Mutating a minibinder against CymR

The target is the HTH-type transcriptional regulator CymR, from Eubacteriales.

Target sequence: MKLSTRAKYGLKALIDLGLYSEKEAVSLQSIAGRQNISVSYLEQLMALLKKAGLVKSVRGAAGGYFLGRPAEEISVGDILRVLEGGLEAATCPGTEGDGGCQGSDLCVARLVWKRINDSITDAVDTLMLSELIEESRRIHEK

Starting binder: DEEEEEDEEAAQELFERFAAYLAFGPLSAEELLRILEESAREYPGSDDVQFIVFLFTAIVRKRAQ

Structure prediction before any mutation:
Amino acid sequence: MKLSTRAKYGLKALIDLGLYSEKEAVSLQSIAGRQNISVSYLEQLMALLKKAGLVKSVRGAAGGYFLGRPAEEISVGDILRVLEGGLEAATCPGTEGDGGCQGSDLCVARLVWKRINDSITDAVDTLMLSELIEESRRIHEK
Amino acid sequence: DEEEEEDEEAAQELFERFAAYLAFGPLSAEELLRILEESAREYPGSDDVQFIVFLFTAIVRKRAQ
Repeated sequence: MKLSTRAKYGLKALIDLGLYSEKEAVSLQSIAGRQNISVSYLEQLMALLKKAGLVKSVRGAAGGYFLGRPAEEISVGDILRVLEGGLEAATCPGTEGDGGCQGSDLCVARLVWKRINDSITDAVDTLMLSELIEESRRIHEK
Repeated sequence: DEEEEEDEEAAQELFERFAAYLAFGPLSAEELLRILEESAREYPGSDDVQFIVFLFTAIVRKRAQ
């Protein structure tokens, strides 16, 4: 699995929203400022997230957003699928130009890569947005 | 441009390294958290590395529960 710029900033935006939207809607401009994301790019991310039901907007361009579902019910894997179109594995190590797995452990190298990728997919599918929000709170309170 | 590619490569290598640690599991949660903290210190200016460390820290803490 590769974490793209879109995945990184989409996750940052949702974590920020979870931290600050408990009492009132959170504006795009405040998320953009705190997370160092351009407002234009953040608008594109929020449109994708809203279409998937991960966020809700309140009326007007000056309004804001809430999470669309409780953070305990949104897995990191759900978020990544919305932002990336799927959970795609990274390329197998040592595959480019070298004749693949070097011929020495042909099936073993492929099985090792598959196990690594499956482990990460399972990890992000069991990790909830609420847990990322909690981890962010710990860092900020230090 | 070459500096950006090197930072992306370092971040991707760290991601793959920690993914392997999770898959094969000889290290304790405490050892993983220490190594994650060290990785963040090695790349203090890399937003990508900092985010990867953040993500894996949450994963490791979840598994330790």

Every structure and outcome here is a computer prediction, not a measurement.

1. In the starting design, our template until a mutant beats it, binder Asp47 forms salt bridges with target Lys8 and Lys12, and binder Arg61 with target Glu135. What is your call on Asp47→Glu with Arg61→Asn: keep, cut or indifferent? Cut; predicted binding worsens. Both new side chains only graze the target. Glutamate preserves the charge but is probably too long for the original geometry, while asparagine has no charge to offer.

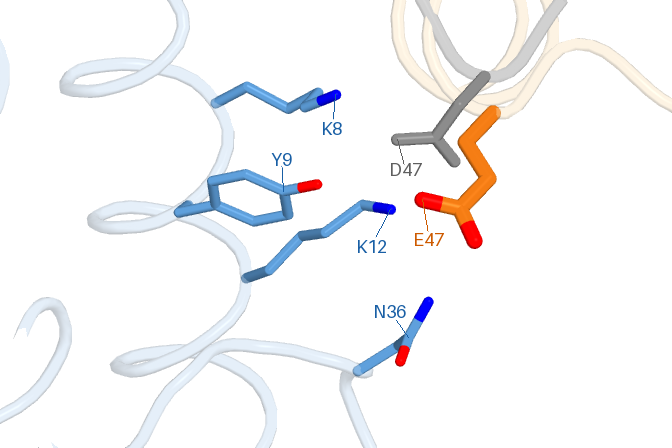
Asp47→Glu, with the old side chain gray, the new one orange, and target Lys8, Tyr9, Lys12 and Asn36 blue. The close-ups each come from a single predicted structure, whose polar contacts are dashed; the text follows the consensus of the predictions, so the two can differ.

2. Now Asp47→Val replaces the same lysine partner, and Arg63→Gln changes a residue that brushes target Ser119 and Ala123. Weaker or stronger? Weaker, by prediction. Val47 scarcely reaches target Lys12, Gln63 stays marginal, and binder Thr57 loses target Glu135. A neutral, oily side chain is presumably a poor neighbour for two positive charges.

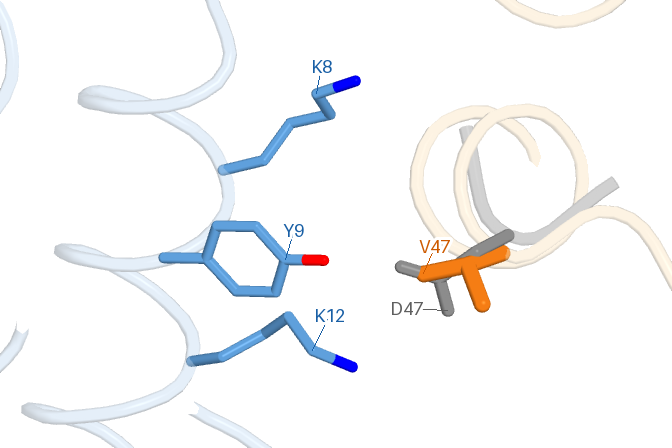
Asp47→Val beside target Lys8, Tyr9 and Lys12.

3. Binder Asp48 pairs with target Lys8, and binder Phe51 nestles among target Leu3, Lys8, Leu11 and Lys12. What effect would you expect from Asp48→Glu with Phe51→Met? They are expected to diminish binding. Glu48 keeps the salt bridge, but Met51 loses target Leu11, suggesting that a flexible chain fills this site less well than a flat ring.

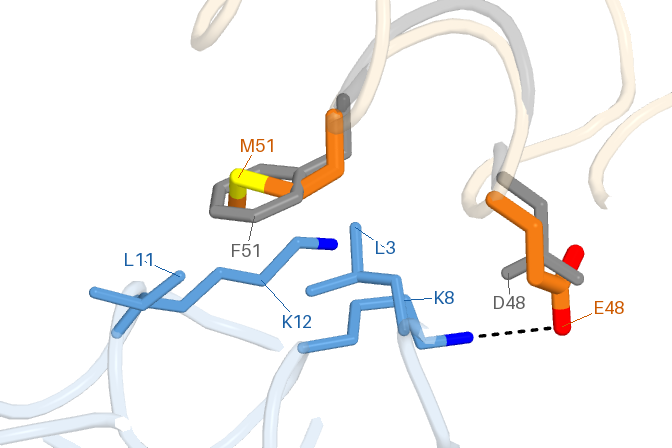
Phe51→Met and Asp48→Glu with target Leu3, Lys8, Leu11 and Lys12.

4. Binder Glu3 has no lasting contact, and binder Leu55 only skims target Leu3, Leu127 and Leu132. Do we keep Glu3→Gln with Leu55→Phe, cut them, or shrug? Keep; predicted binding improves, and both enter the template. Gln3 remains unengaged, while Phe55 settles against target Val124. The larger ring plausibly fills spare hydrophobic space, though neither mutation is tested alone.

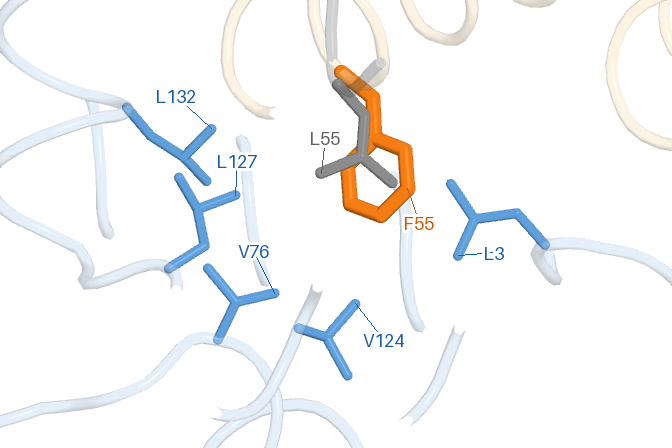
Leu55→Phe among target Leu3, Val76, Val124, Leu127 and Leu132.

5. Binder Phe15 lies on the target's first three residues, Asp48 and Phe51 share the target's Lys8, and Arg61 pairs with its Glu135. Is a mutant with Phe15→Trp, Asp48→Trp, Phe51→Tyr and Arg61→Trp weaker or stronger? It is predicted to be far weaker. No reliable binding arrangement emerges, so we cannot read its contacts. Added bulk and the removal of two charges are reasonable suspects.

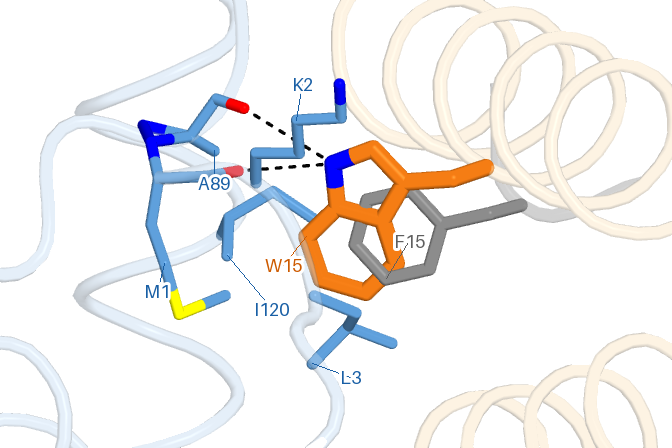
Phe15→Trp near target Met1, Lys2, Leu3, Ala89 and Ile120.

6. Binder Phe54 covers target Ile15, Leu132, Glu135, Ser136 and Ile139, while binder Lys62 bonds to target Glu131 and the Thr126 backbone. What should Phe54→Glu with Lys62→Asn do? The expected effect is weaker binding. Glu54 gains a hydrogen bond to target Ser136 but leaves Ile15 and Leu132. Asn62 keeps the backbone bond without the salt bridge, and binder Asp47 loses its bridges too. An acid may be unwelcome on an oily patch beside target Glu135.

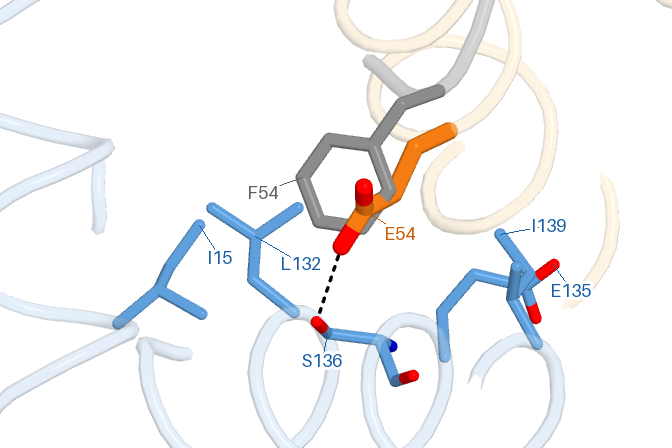
Phe54→Glu against target Ile15, Leu132, Glu135, Ser136 and Ile139.

7. Binder Phe15, Leu22, Phe55 and Arg61 respectively engage the target's N-terminus, Ser119, Val124 and Glu135. Your verdict on Phe15→Ile, Leu22→Phe, Phe55→Tyr and Arg61→Met? Cut; computed binding worsens greatly. Phe22 lies against target Ser119, Ile120 and Ala123, but Ile15 retains only target Met1, Tyr55 shifts to target Leu3 and Leu11, and Met61 disengages. The new packing apparently cannot repay such scattered losses.

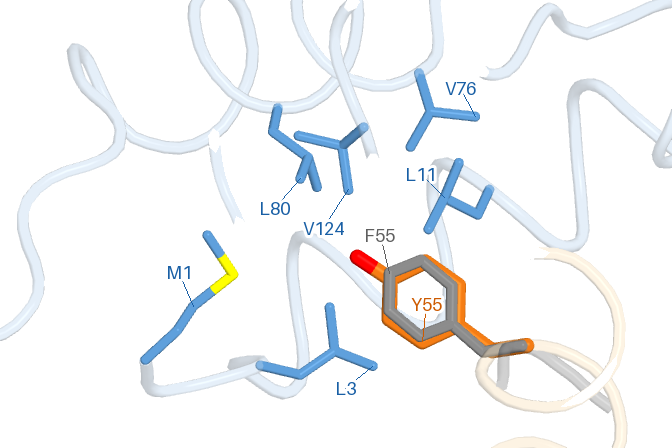
Phe55→Tyr among target Met1, Leu3, Leu11, Val76, Leu80 and Val124.

8. Binder Ala20 just reaches target Ile116, and Asp47 holds the target's lysine pair. Stronger or weaker with Ala20→Val and Asp47→Phe? Much weaker, as modelled. Val20 adds no real contact, Phe47 finds no steady partner, and binder Phe15 slips off target Lys2. Trading a complementary charge for an idle ring probably contributes, but the contacts do not fully explain so large a drop.

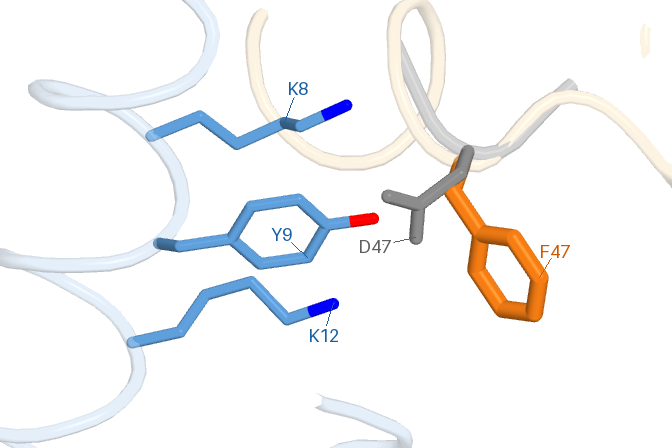
Asp47→Phe beside target Lys8, Tyr9 and Lys12.

9. Binder Asp7, Phe18 and Arg63 have no stable contacts in the template, while Lys62 holds target Thr126 and Glu131. What do you expect of Asp7→Asn, Phe18→Met, Lys62→His and Arg63→Leu? They are expected to enhance binding, and all four join the template. His62 keeps the backbone bond, adds hydrogen bonds to target Thr126 and Glu131, and rests against both and Leu127. Leu63 grazes target Ala123, and binder Phe55 gains target Leu11, although backbone bonds to target Ser119 disappear. Histidine's ability to pack and hydrogen-bond at once is an attractive explanation, but the credit belongs to the group.

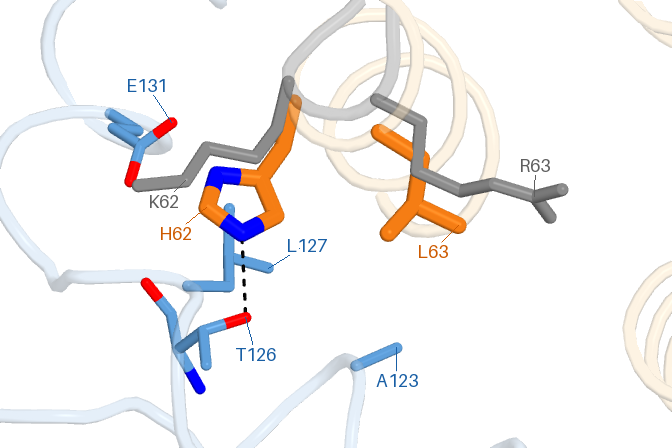
Lys62→His and Arg63→Leu with target Ala123, Thr126, Leu127 and Glu131.

10. Binder Phe24 sits on target Val112, Arg115 and Ile116, and Phe51 occupies the site around target Leu3 and Leu11. Keep, cut or indifferent for Phe24→Leu with Phe51→Trp? Cut; modelled binding declines. Leu24 retains only target Arg115, Trp51 exchanges target Leu3 for Ile15, and binder Phe55 loses target Leu11 and Val124. One replacement seems too small, and the other large enough to disturb its neighbour.

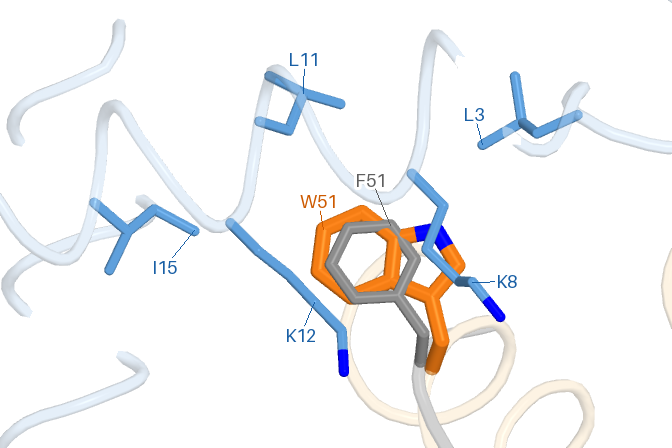
Phe51→Trp among target Leu3, Lys8, Leu11, Lys12 and Ile15.

11. Binder Leu22 now only brushes target Ser119, while Asp48 still pairs with target Lys8. Do Leu22→Phe and Asp48→Met weaken or strengthen the binder? The prediction is that they weaken it. Phe22 makes only glancing contacts, Met48 leans on the lysine without a salt bridge, and binder Phe55 loses target Leu11. Touching a lysine is probably worth less here than matching its charge.

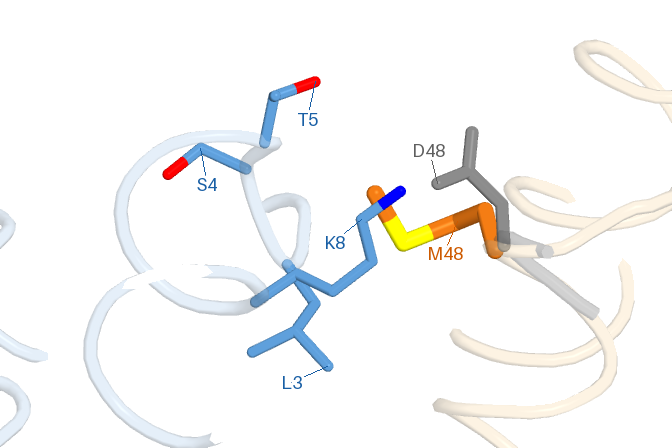
Asp48→Met near target Leu3, Ser4, Thr5 and Lys8.

12. Binder Phe24 and Phe51 supply packing around target Ile116 and Leu11, and binder Asp47 and Arg61 supply salt bridges. In brief, what follows from Phe24→Tyr, Asp47→Trp, Phe51→Leu and Arg61→Trp? Binding is expected to fall sharply. The mutant cannot be placed on the target with any certainty. Removing charges while reshaping two packing sites may be too much, but no single culprit can be named.

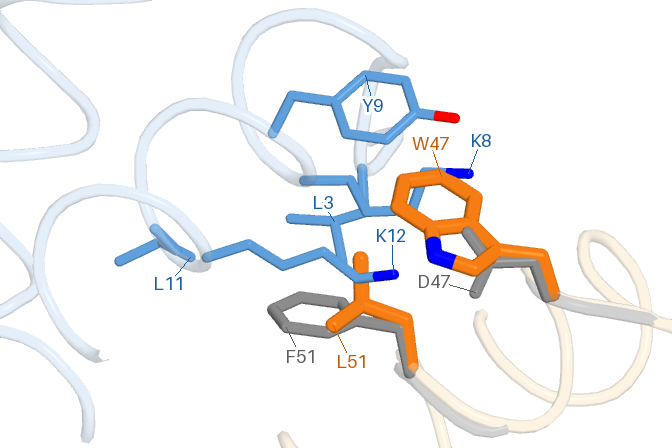
Phe51→Leu and Asp47→Trp, overlaid on the template's pose, with target Leu3, Lys8, Tyr9, Leu11 and Lys12.

13. Ser39, on the binder's second helix, has no regular partner, whereas Phe54 spans the patch from target Ile15 to Ile139. How would you call Ser39→Ala with Phe54→Leu? Indifferent; predicted binding is about flat, and the template stays. Ala39 is also unengaged, Leu54 holds only target Ser136 and Ile139, and binder Asp47 loses its salt bridges. The contacts do not explain this tolerance, which warns us against treating any one bridge as indispensable.

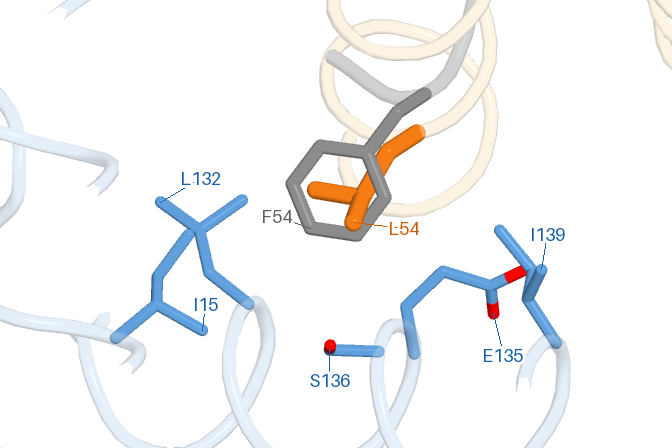
Phe54→Leu against target Ile15, Leu132, Glu135, Ser136 and Ile139.

14. Binder Gln12 grazes the target's N-terminus and Phe15 covers it, Ala23 hydrogen-bonds through its backbone to target Arg115, and Phe55 meets target Leu11 and Val124. Weaker or stronger with Gln12→Glu, Phe15→Leu, Ala23→Leu and Phe55→Tyr? Far weaker, by prediction. Glu12 loses touch, Leu15 gives up target Leu3, Leu23 forfeits the backbone bond, and Tyr55 leaves target Val124. Leucine may crowd the close approach at position 23, and tyrosine's hydroxyl may sit badly in oily surroundings.

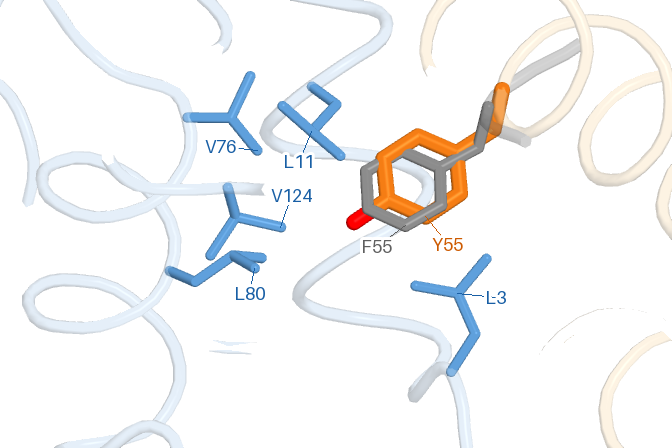
Phe55→Tyr among target Leu3, Leu11, Val76, Leu80 and Val124.

15. Return to binder Leu22, at the edge of target Ser119, and Asp47, paired with the target's lysines. What is the likely effect of Leu22→Thr with Asp47→Glu? They are expected to reduce binding. Thr22 gains target Ile120, but Glu47 again makes no salt bridge, and binder Phe55 loses target Val124. The repeat suggests that length matters at position 47 as well as charge.

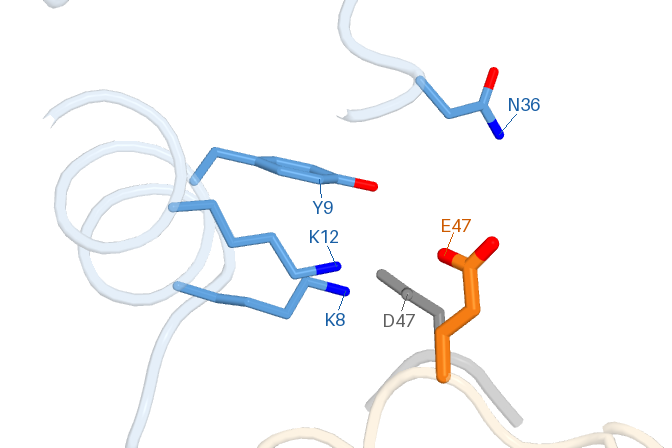
Asp47→Glu beside target Lys8, Tyr9, Lys12 and Asn36.

16. Binder Ala19 fits against target Ile120, and Ala23 against target Arg115 and Ile116. Keep, cut or indifferent for Ala19→Glu with Ala23→Gly? Cut; predicted binding is much worse. Glu19 contacts target Ala89 and Ile120, Gly23 keeps only its backbone bond, and binder Phe55 moves from target Val124 to Val76. A charge against isoleucine is probably costly, and glycine both removes a packing methyl and tends to loosen helices.

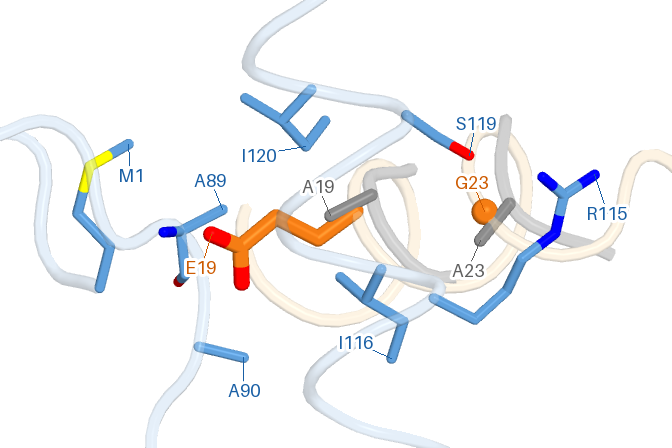
Ala23→Gly and Ala19→Glu near target Ala89, Arg115, Ile116, Ser119 and Ile120.

17. Binder Leu22 is peripheral, but Asp47, Phe51 and Phe55 together grip target Lys8, Leu11 and Lys12. Stronger or weaker with Leu22→Ala, Asp47→Gly, Phe51→Ile and Phe55→Tyr? Computed binding is far weaker. There is no trustworthy complex to inspect, though altering three successive turns of one helix plausibly dismantles its binding face.

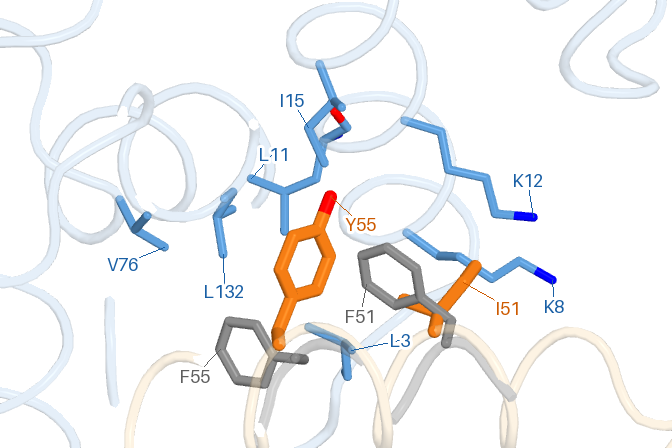
Phe55→Tyr and Phe51→Ile, overlaid on the template's pose, with target Leu3, Lys8, Leu11, Lys12, Ile15, Val76 and Leu132.

The best design by prediction is mutant 9, which carries Glu3→Gln, Asp7→Asn, Phe18→Met, Leu55→Phe, Lys62→His and Arg63→Leu.

Final binder: DEQEEENEEAAQELFERMAAYLAFGPLSAEELLRILEESAREYPGSDDVQFIVFFFTAIVRHLAQ

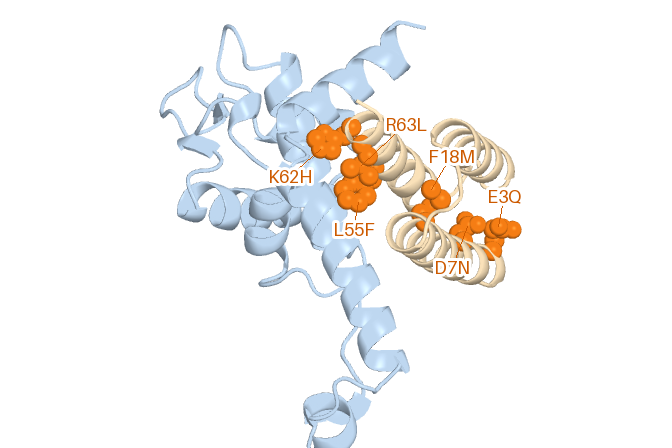
The final complex, with the target pale blue, the binder pale orange and side chains that differ from the start as orange spheres.

So what does CymR want? The predictions favor a hydrophobic face built from the binder's first and third helices, with polar partners around its rim. On the first helix, they favor phenylalanine at 15 for the target's N-terminus and at 24 for its Val112, Arg115 and Ile116, with alanines at 19 and 23 where the helices come close. On the third, they favor phenylalanine at 51 and 55, reaching target Leu11 and Val124, and a hydrophobic residue at 54, where leucine does about as well. At the rim, they favor aspartates at 47 and 48 facing the target's lysines, arginine at 61 for its Glu135, and histidine at 62 for its Thr126 and Glu131.

The predictions disfavor mutants that put acids at binder positions 19 or 54, tyrosine at 55, or leucine or glycine at 23, as well as those that replace the rings at 15, 24 or 51, lengthen Asp47, or trade the charges at 47, 48 or 61 for oily bulk. Because every mutant combines mutations, each of these preferences remains an inference.